# A nanobody against an Actinomycetes helix-turn-helix regulator

Target, a helix-turn-helix transcriptional regulator from an Actinomycetes bacterium: MVQYSTTVDRAFAALADPTRRAVLERLGSGSATISELAEPFGMSLTGMKKHIRLLEEARLVTTEKVGRVRRCMLAPYAFKGISTWLQRLDRFAHVVEQTKGDR

Starting binder, a 121-residue nanobody numbered sequentially: QVQLQESGGGLVQAGGSLRLSCAASRSIINVLRTNWYRQPPGMQRELVATIAIFGGTKYADSVKGRFTISRDRARNTVYLQMNSLKPEDTGVYYCNAVVWNDDTGETEDYWGQGTQVTVSS

Backbone model:
Amino acid sequence: MVQYSTTVDRAFAALADPTRRAVLERLGSGSATISELAEPFGMSLTGMKKHIRLLEEARLVTTEKVGRVRRCMLAPYAFKGISTWLQRLDRFAHVVEQTKGDR
Amino acid sequence: QVQLQESGGGLVQAGGSLRLSCAASRSIINVLRTNWYRQPPGMQRELVATIAIFGGTKYADSVKGRFTISRDRARNTVYLQMNSLKPEDTGVYYCNAVVWNDDTGETEDYWGQGTQVTVSS
């Protein structure tokens, strides 16, 4: 049984943070270590680990230990529910823009 | 299968403007990022601008402040507004969509055929 509503709720909660959104966009370009993800934000490794844990719990990110480091990557199926919601929001925004023009 | 079609290229004098469009044949839900590349005559293709799934943008240093990438998801189209054009902006401009396959966890690249931009002095 697939529970899309629970997964979608966790995904949106995780995405409410601009740092986590930027992390996901970076991982869209390939895997990264926690150090590589933290550096552009001037963030501690501990701070970035907390973000990665939240993204993992939301099933948006997976991690794999490679030697002494942990690499982060986008999870399979990460965007299934989110993509549907993004498309719905775009359709709504388009309709609003058209009705604004009528005013 | 998604097809990308660029349009809006042409001949323009230095200092002028053009708006390129990259239209997708159908809605693409899982686009991680859409890129504009350009290939100057006799040179390697280079990245110009990127717009990512949540709206993050990136620009090559040579075009910052002059070029703006934007997206209209309802029209399945990504735009590149090019202002203050210079002769060195001359080249073939290609759009590229990097799509996440939710079933395999892999990316797929889609490319347009390109549109010529020529900036005369």

On the target, the site combines a helical surface running from Leu15 to Ser29, strand residue Leu74, the Ala75–Tyr77 loop and a helical stretch from Ala78 to Asp90. All structures and binding outcomes here are predictions, and none comes from an assay.

Each mutant is built on the incumbent, the best design so far, and compared with it. Substitutions are always in the binder.

## CDR1 and CDR2 around target Phe79

The first mutant is Ile53Arg/Gly105Ala. Ile53 rests against target Phe79 and Leu86, while Gly105 in CDR3 has no lasting contact. The predicted hold on the target is far looser, and no reliable pose emerges. A charge between hydrophobic side chains is the likelier cause.

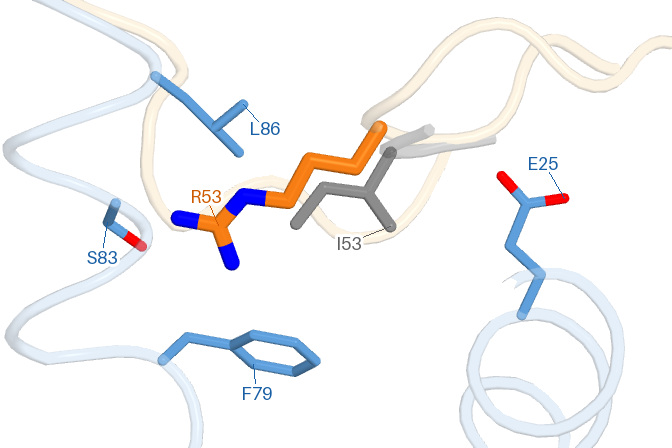
Ile53Arg, laid onto the incumbent's pose near target Phe79 and Leu86, with the old side chain gray, the new one orange and target residues blue. Only one of the repeated predictions is pictured each time, with dashes for its possible hydrogen bonds; only those that persist from model to model count as bonds in the text.

Leu32Phe/Ile53Thr pairs position 53 with a CDR1 leucine that touches target Gly28, Leu74 and Phe79. It is expected to lower affinity sharply, and its placement is uncertain. Phenylalanine may crowd the site, or threonine may offer too little nonpolar surface.

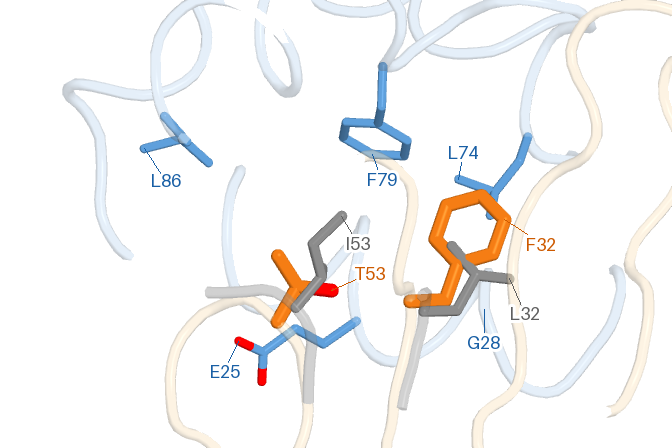
Leu32Phe/Ile53Thr near target Gly28, Leu74, Phe79 and Leu86.

In Ser27Asn/Gly105Asp, the original serine only grazes target Gln87 and the glycine has no stable partner. The mutant is predicted to engage much more weakly, with no dependable pose. Such sparse contacts do not explain the loss.

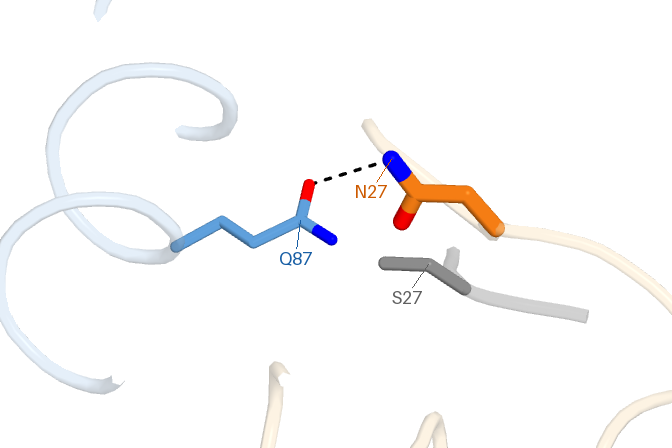
Ser27Asn beside target Gln87.

Ile29Ser/Trp100Val replaces an isoleucine lying against target Ser83 and Gln87 and a CDR3 tryptophan covering target Leu74 and Phe79. The change is computed to reduce affinity and leaves the binding mode unresolved. Both substitutions remove nonpolar bulk, so either could contribute.

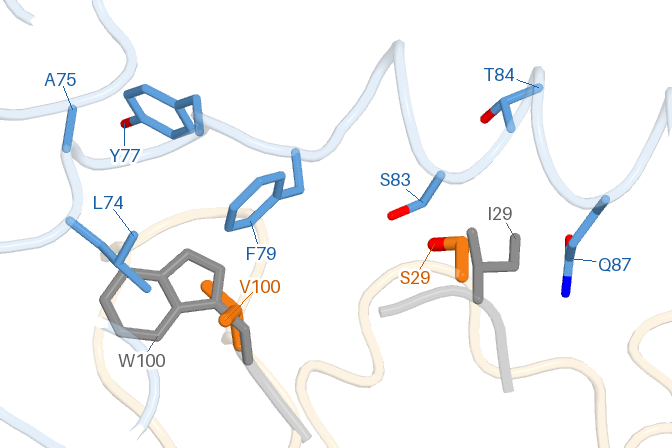
Ile29Ser/Trp100Val near target Leu74, Phe79, Ser83 and Gln87.

Ile53Leu/Phe54Ile alters neighbors in CDR2. Beside Ile53's contacts with target Phe79 and Leu86, Phe54 nestles among target Leu15, Arg21, Leu24, Glu25 and Phe79, its backbone hydrogen-bonded to Glu25. The modelled hold is far looser, without a trustworthy pose. Both replacements are hydrophobic, which suggests that shape matters here too.

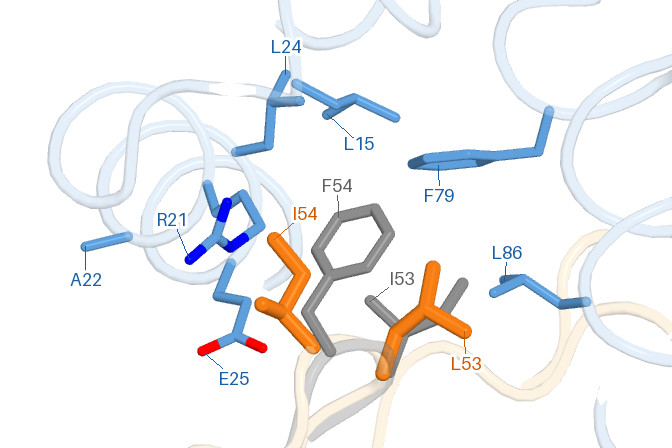
Ile53Leu/Phe54Ile, laid onto the incumbent's pose among target Leu15, Arg21, Leu24, Glu25, Phe79 and Leu86.

## CDR3 at the Tyr77 loop, CDR2 at Glu25

Trp100Val/Asp103Met changes the tryptophan over target Leu74 and Phe79 and an aspartate that brushes target Tyr77 and Lys80. It is expected to lower affinity. Val100 reaches only Phe79, and Met103 skims Tyr77. The pose shifts: Phe54 gains target Ile82, but Ile29, Arg33 and Asp102 each give up contact. Valine is probably too small to span Leu74 and Phe79.

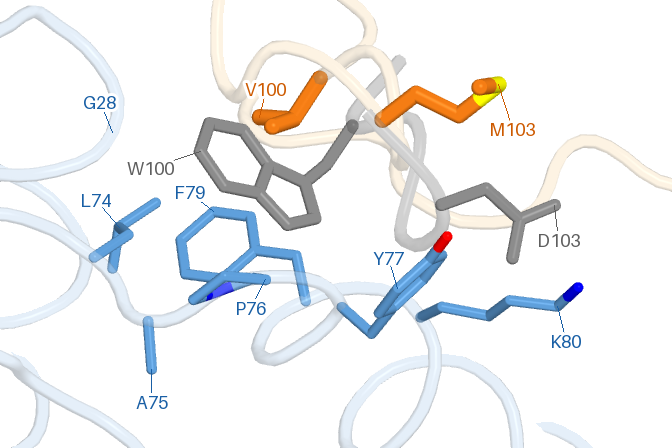
Trp100Val/Asp103Met near target Leu74, Tyr77, Phe79 and Lys80.

Phe54Leu/Gly56Tyr replaces the ring beside target Leu15 and Leu24 and a glycine whose backbone bonds to target Glu25. Predicted engagement is much weaker, and no convincing complex forms. Leucine may underfill the ring's pocket, or tyrosine may crowd the turn.

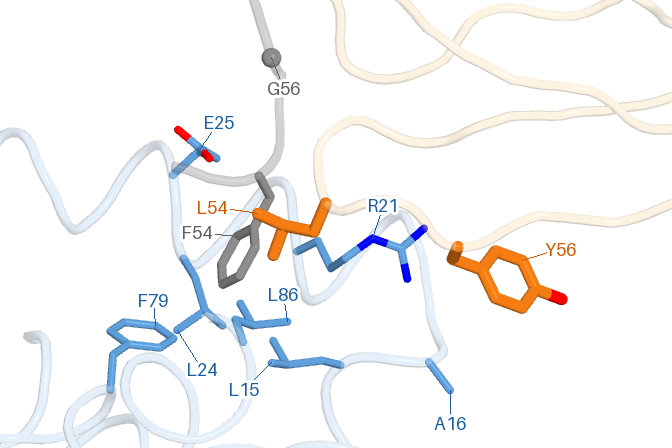
Phe54Leu/Gly56Tyr near target Leu15, Arg21, Leu24 and Glu25.

Next is Ile29Arg/Asp102Glu. Ile29 meets target Ser83 and Gln87. Asp102 lies along target Tyr77, Phe79 and Lys80, pairs backbone to backbone with Tyr77, and hydrogen-bonds to the backbone of Ala78, Phe79 and Lys80. The computed affinity reduction is large and the pose uncertain. Arginine is the more drastic chemical change, but the pair cannot be separated.

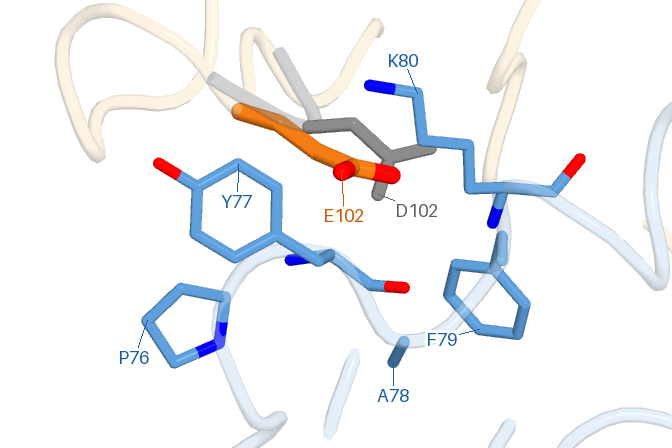
Asp102Glu, laid onto the incumbent's pose beside target Tyr77 to Lys80.

Asn30Arg/Asp102Leu changes that same aspartate and an asparagine hydrogen-bonded to target Ser83. The predicted hold is far looser, with no settled placement. A carboxylate suits the exposed backbone amides at the start of a helix, and leucine's inability to accept their hydrogen bonds may contribute.

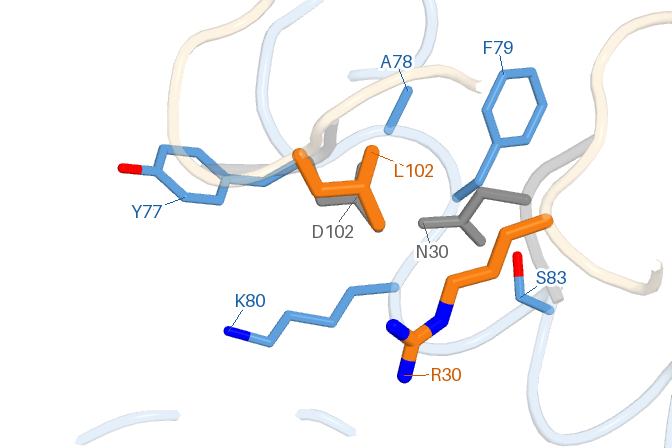
Asn30Arg/Asp102Leu, laid onto the incumbent's pose near target Tyr77 to Lys80 and Ser83.

Gly56Ser/Trp100Phe changes the glycine bonded to target Glu25 and the tryptophan over target Leu74 and Phe79. It is expected to raise affinity and becomes the incumbent. Ser56 hydrogen-bonds to Glu25, and Phe100 keeps both hydrophobic partners. A small hydroxyl plausibly suits the carboxylate, while a ring retains reach that valine lacks. Neither substitution can take sole credit.

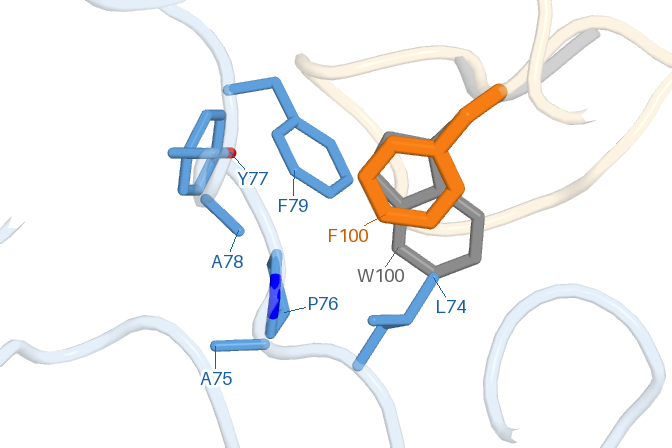
Trp100Phe near target Leu74, Tyr77 and Phe79.

Asn30Thr/Asp103Met follows. In this incumbent, Asn30 only grazes target Phe79 and Ser83, while Asp103 forms a salt bridge with target Lys80. The mutant is predicted to engage more strongly and becomes the incumbent. Thr30 settles against Phe79 and Met103 against target Tyr77, though the salt bridge goes, as do Asp102's bonds to the target's Ala78–Lys80 backbone. Nonpolar contact may outweigh these losses, and methionine's earlier result may reflect the accompanying valine.

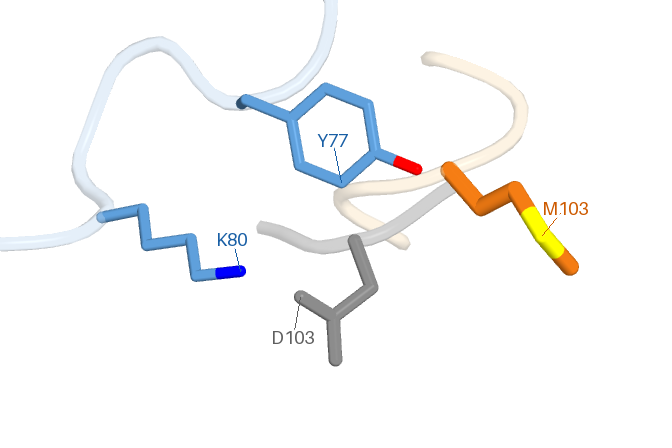
Asp103Met near target Tyr77 and Lys80.

Phe100Asp/Thr107Ile replaces the ring on target Leu74 and Phe79 and a threonine just within reach of target Gly28. The change is computed to reduce affinity greatly. Asp100 only skims target Tyr77, Ala78 and Phe79, Ile107 finds no steady partner, and both Asp102 and Met103 leave Tyr77. A short, charged side chain on this hydrophobic patch probably unseats the loop.

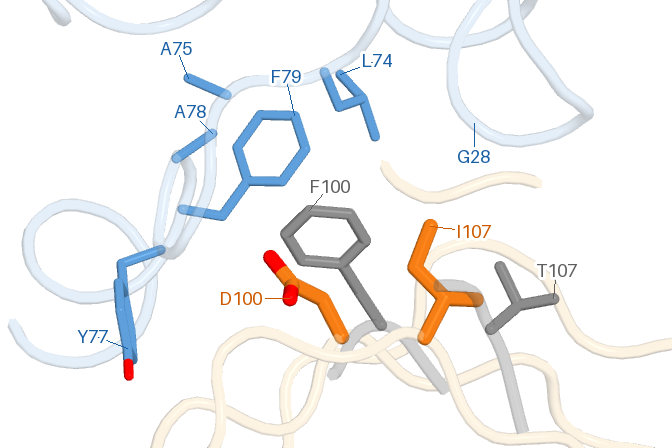
Phe100Asp/Thr107Ile near target Gly28, Leu74, Tyr77 and Phe79.

## The Glu25–Ser29 surface and the Phe54 pocket

Leu32Arg/Ala52Asp changes the leucine touching target Gly28, Leu74 and Phe79 and an alanine set against target Glu25. The modelled hold is far looser, and no credible pose results. Aspartate may repel Glu25, and arginine likely fits the leucine's nonpolar surroundings poorly.

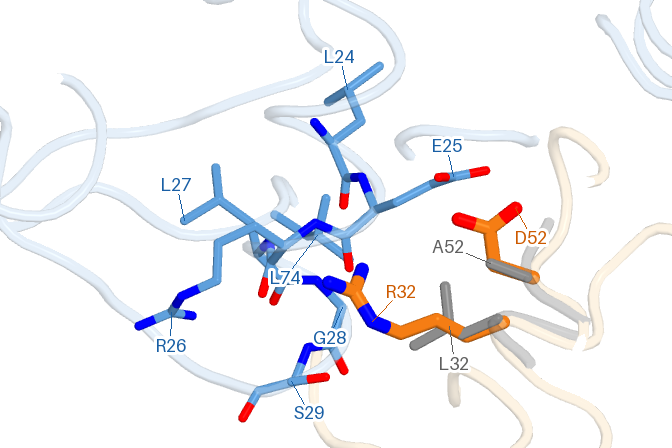
Leu32Arg/Ala52Asp, laid onto the incumbent's pose near target Glu25, Gly28 and Leu74.

In Arg33His/Ile53Leu, the original arginine lies against target Ser29 and hydrogen-bonds to it and to the Gly28 backbone, while Ile53 now touches only target Phe79. The pair is expected to lower affinity. His33 keeps the Ser29 bond, rests on Gly28 and bonds to target Glu25's backbone instead, and Leu53 still meets Phe79. These similar contacts leave the loss largely unexplained.

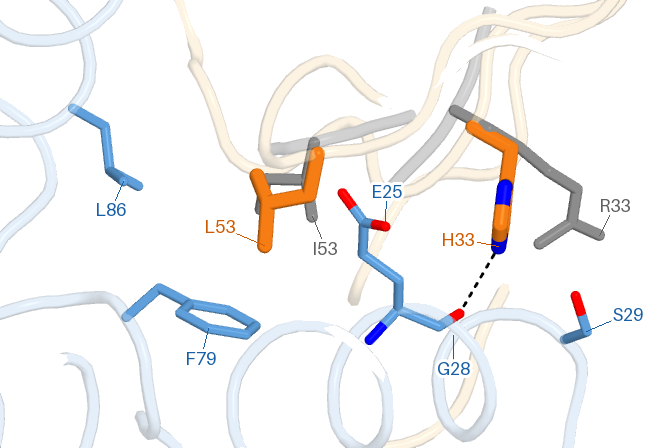
Arg33His/Ile53Leu near target Glu25, Gly28, Ser29 and Phe79.

Ile53Asn/Phe54Trp replaces the isoleucine on target Phe79 and the ring enclosed by target Leu15, Arg21, Leu24, Glu25 and Phe79. Predicted engagement is much weaker, with the pose unresolved. Asparagine may be too polar, or tryptophan too large for the pocket.

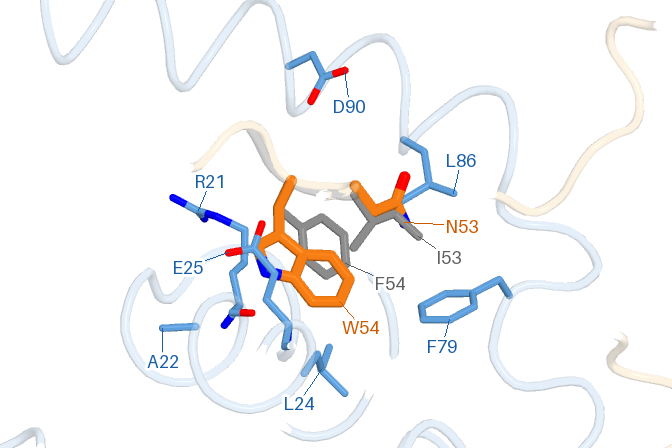
Ile53Asn/Phe54Trp, laid onto the incumbent's pose near target Arg21, Leu24, Glu25 and Phe79.

## Positions 54 and 102 at the target's helices

Phe54Leu/Asp102Gly changes that same ring and the aspartate, which now lies against target Tyr77 and pairs with its backbone. The computed reduction in affinity is large, and the binder cannot be placed reliably. Leucine may again leave space unfilled, while glycine could loosen CDR3.

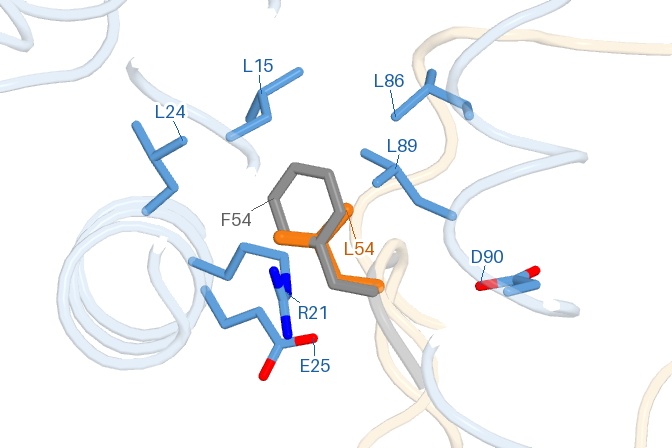
Phe54Leu, laid onto the incumbent's pose near target Leu15, Arg21, Leu24 and Glu25.

Asp102Glu/Thr107Gly changes the aspartate at target Tyr77 and the threonine grazing target Gly28. The predicted hold is firmer, and this mutant becomes the incumbent. Glu102 keeps the Tyr77 backbone pairing, hydrogen-bonds to the target backbone from Tyr77 through Lys80, and lies against Tyr77, Phe79 and Lys80. Gly107 has no persistent contact. Ser27 gains a backbone bond to target Gln87 and Phe100 reaches target Ala78, while Ile29 leaves target Ser83 and Leu32 leaves target Phe79.

The longer acid plausibly restores bonds that aspartate had lost, though glycine may also help. Glutamate's earlier result could reflect Ile29Arg or the different background.

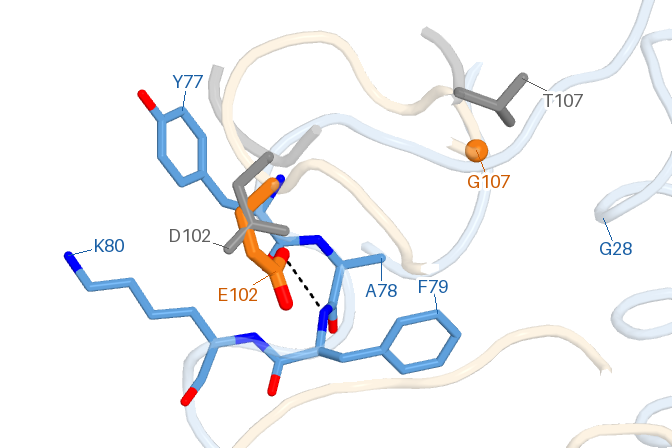
Asp102Glu/Thr107Gly near target Gly28 and Tyr77 to Lys80.

Phe54Glu/Glu102Phe exchanges the ring among target Leu15, Arg21, Leu24 and Glu25 with the acid bonded to the target's Tyr77–Lys80 backbone. It is expected to lower affinity sharply and yields no dependable pose. Both placements seem mismatched: a charge enters a partly hydrophobic pocket beside Glu25, and a ring cannot replace the carboxylate's hydrogen bonds.

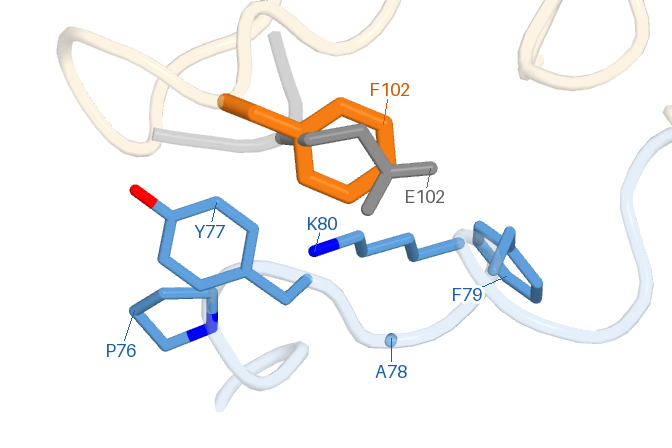
Glu102Phe, laid onto the incumbent's pose beside target Tyr77 to Lys80.

## What the predictions favor

The best design carries Asn30Thr/Gly56Ser/Trp100Phe/Asp102Glu/Asp103Met/Thr107Gly. It is predicted to bind far better than the start, with a confidently modelled interface.

Final binder: QVQLQESGGGLVQAGGSLRLSCAASRSIITVLRTNWYRQPPGMQRELVATIAIFGSTKYADSVKGRFTISRDRARNTVYLQMNSLKPEDTGVYYCNAVVFNEMTGEGEDYWGQGTQVTVSS

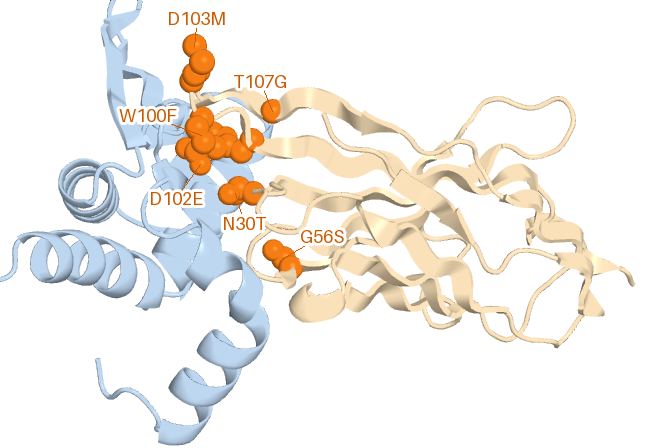
The final complex, with the target pale blue, the binder pale orange and side chains that differ from the start as orange spheres.

The predictions favor hydrophobic cover of target Leu74 and Phe79, supplied by the binder's Phe100, Leu32, Ile53 and the methyl-bearing Thr30. They favor phenylalanine at 54 for the pocket by target Leu15 and Leu24, and small residues at 52, 55 and 56 around target Glu25, with serine offering a hydrogen bond.

An acid at 102, here glutamate, suits the target's Tyr77–Lys80 backbone, with Met103 resting on Tyr77. Arg33 secures target Gly28 and Ser29. Framework Arg71 forms a salt bridge with target Asp90, and Arg73 meets target Leu86 and Gln87, though neither arginine is varied.

The predictions disfavor replacing Leu32, Ile53 or Phe54, even conservatively, as well as a small or charged residue at 100, an acid at 52 and loss of the acid at 102. Every mutant carries paired substitutions, so each single-position preference remains an inference.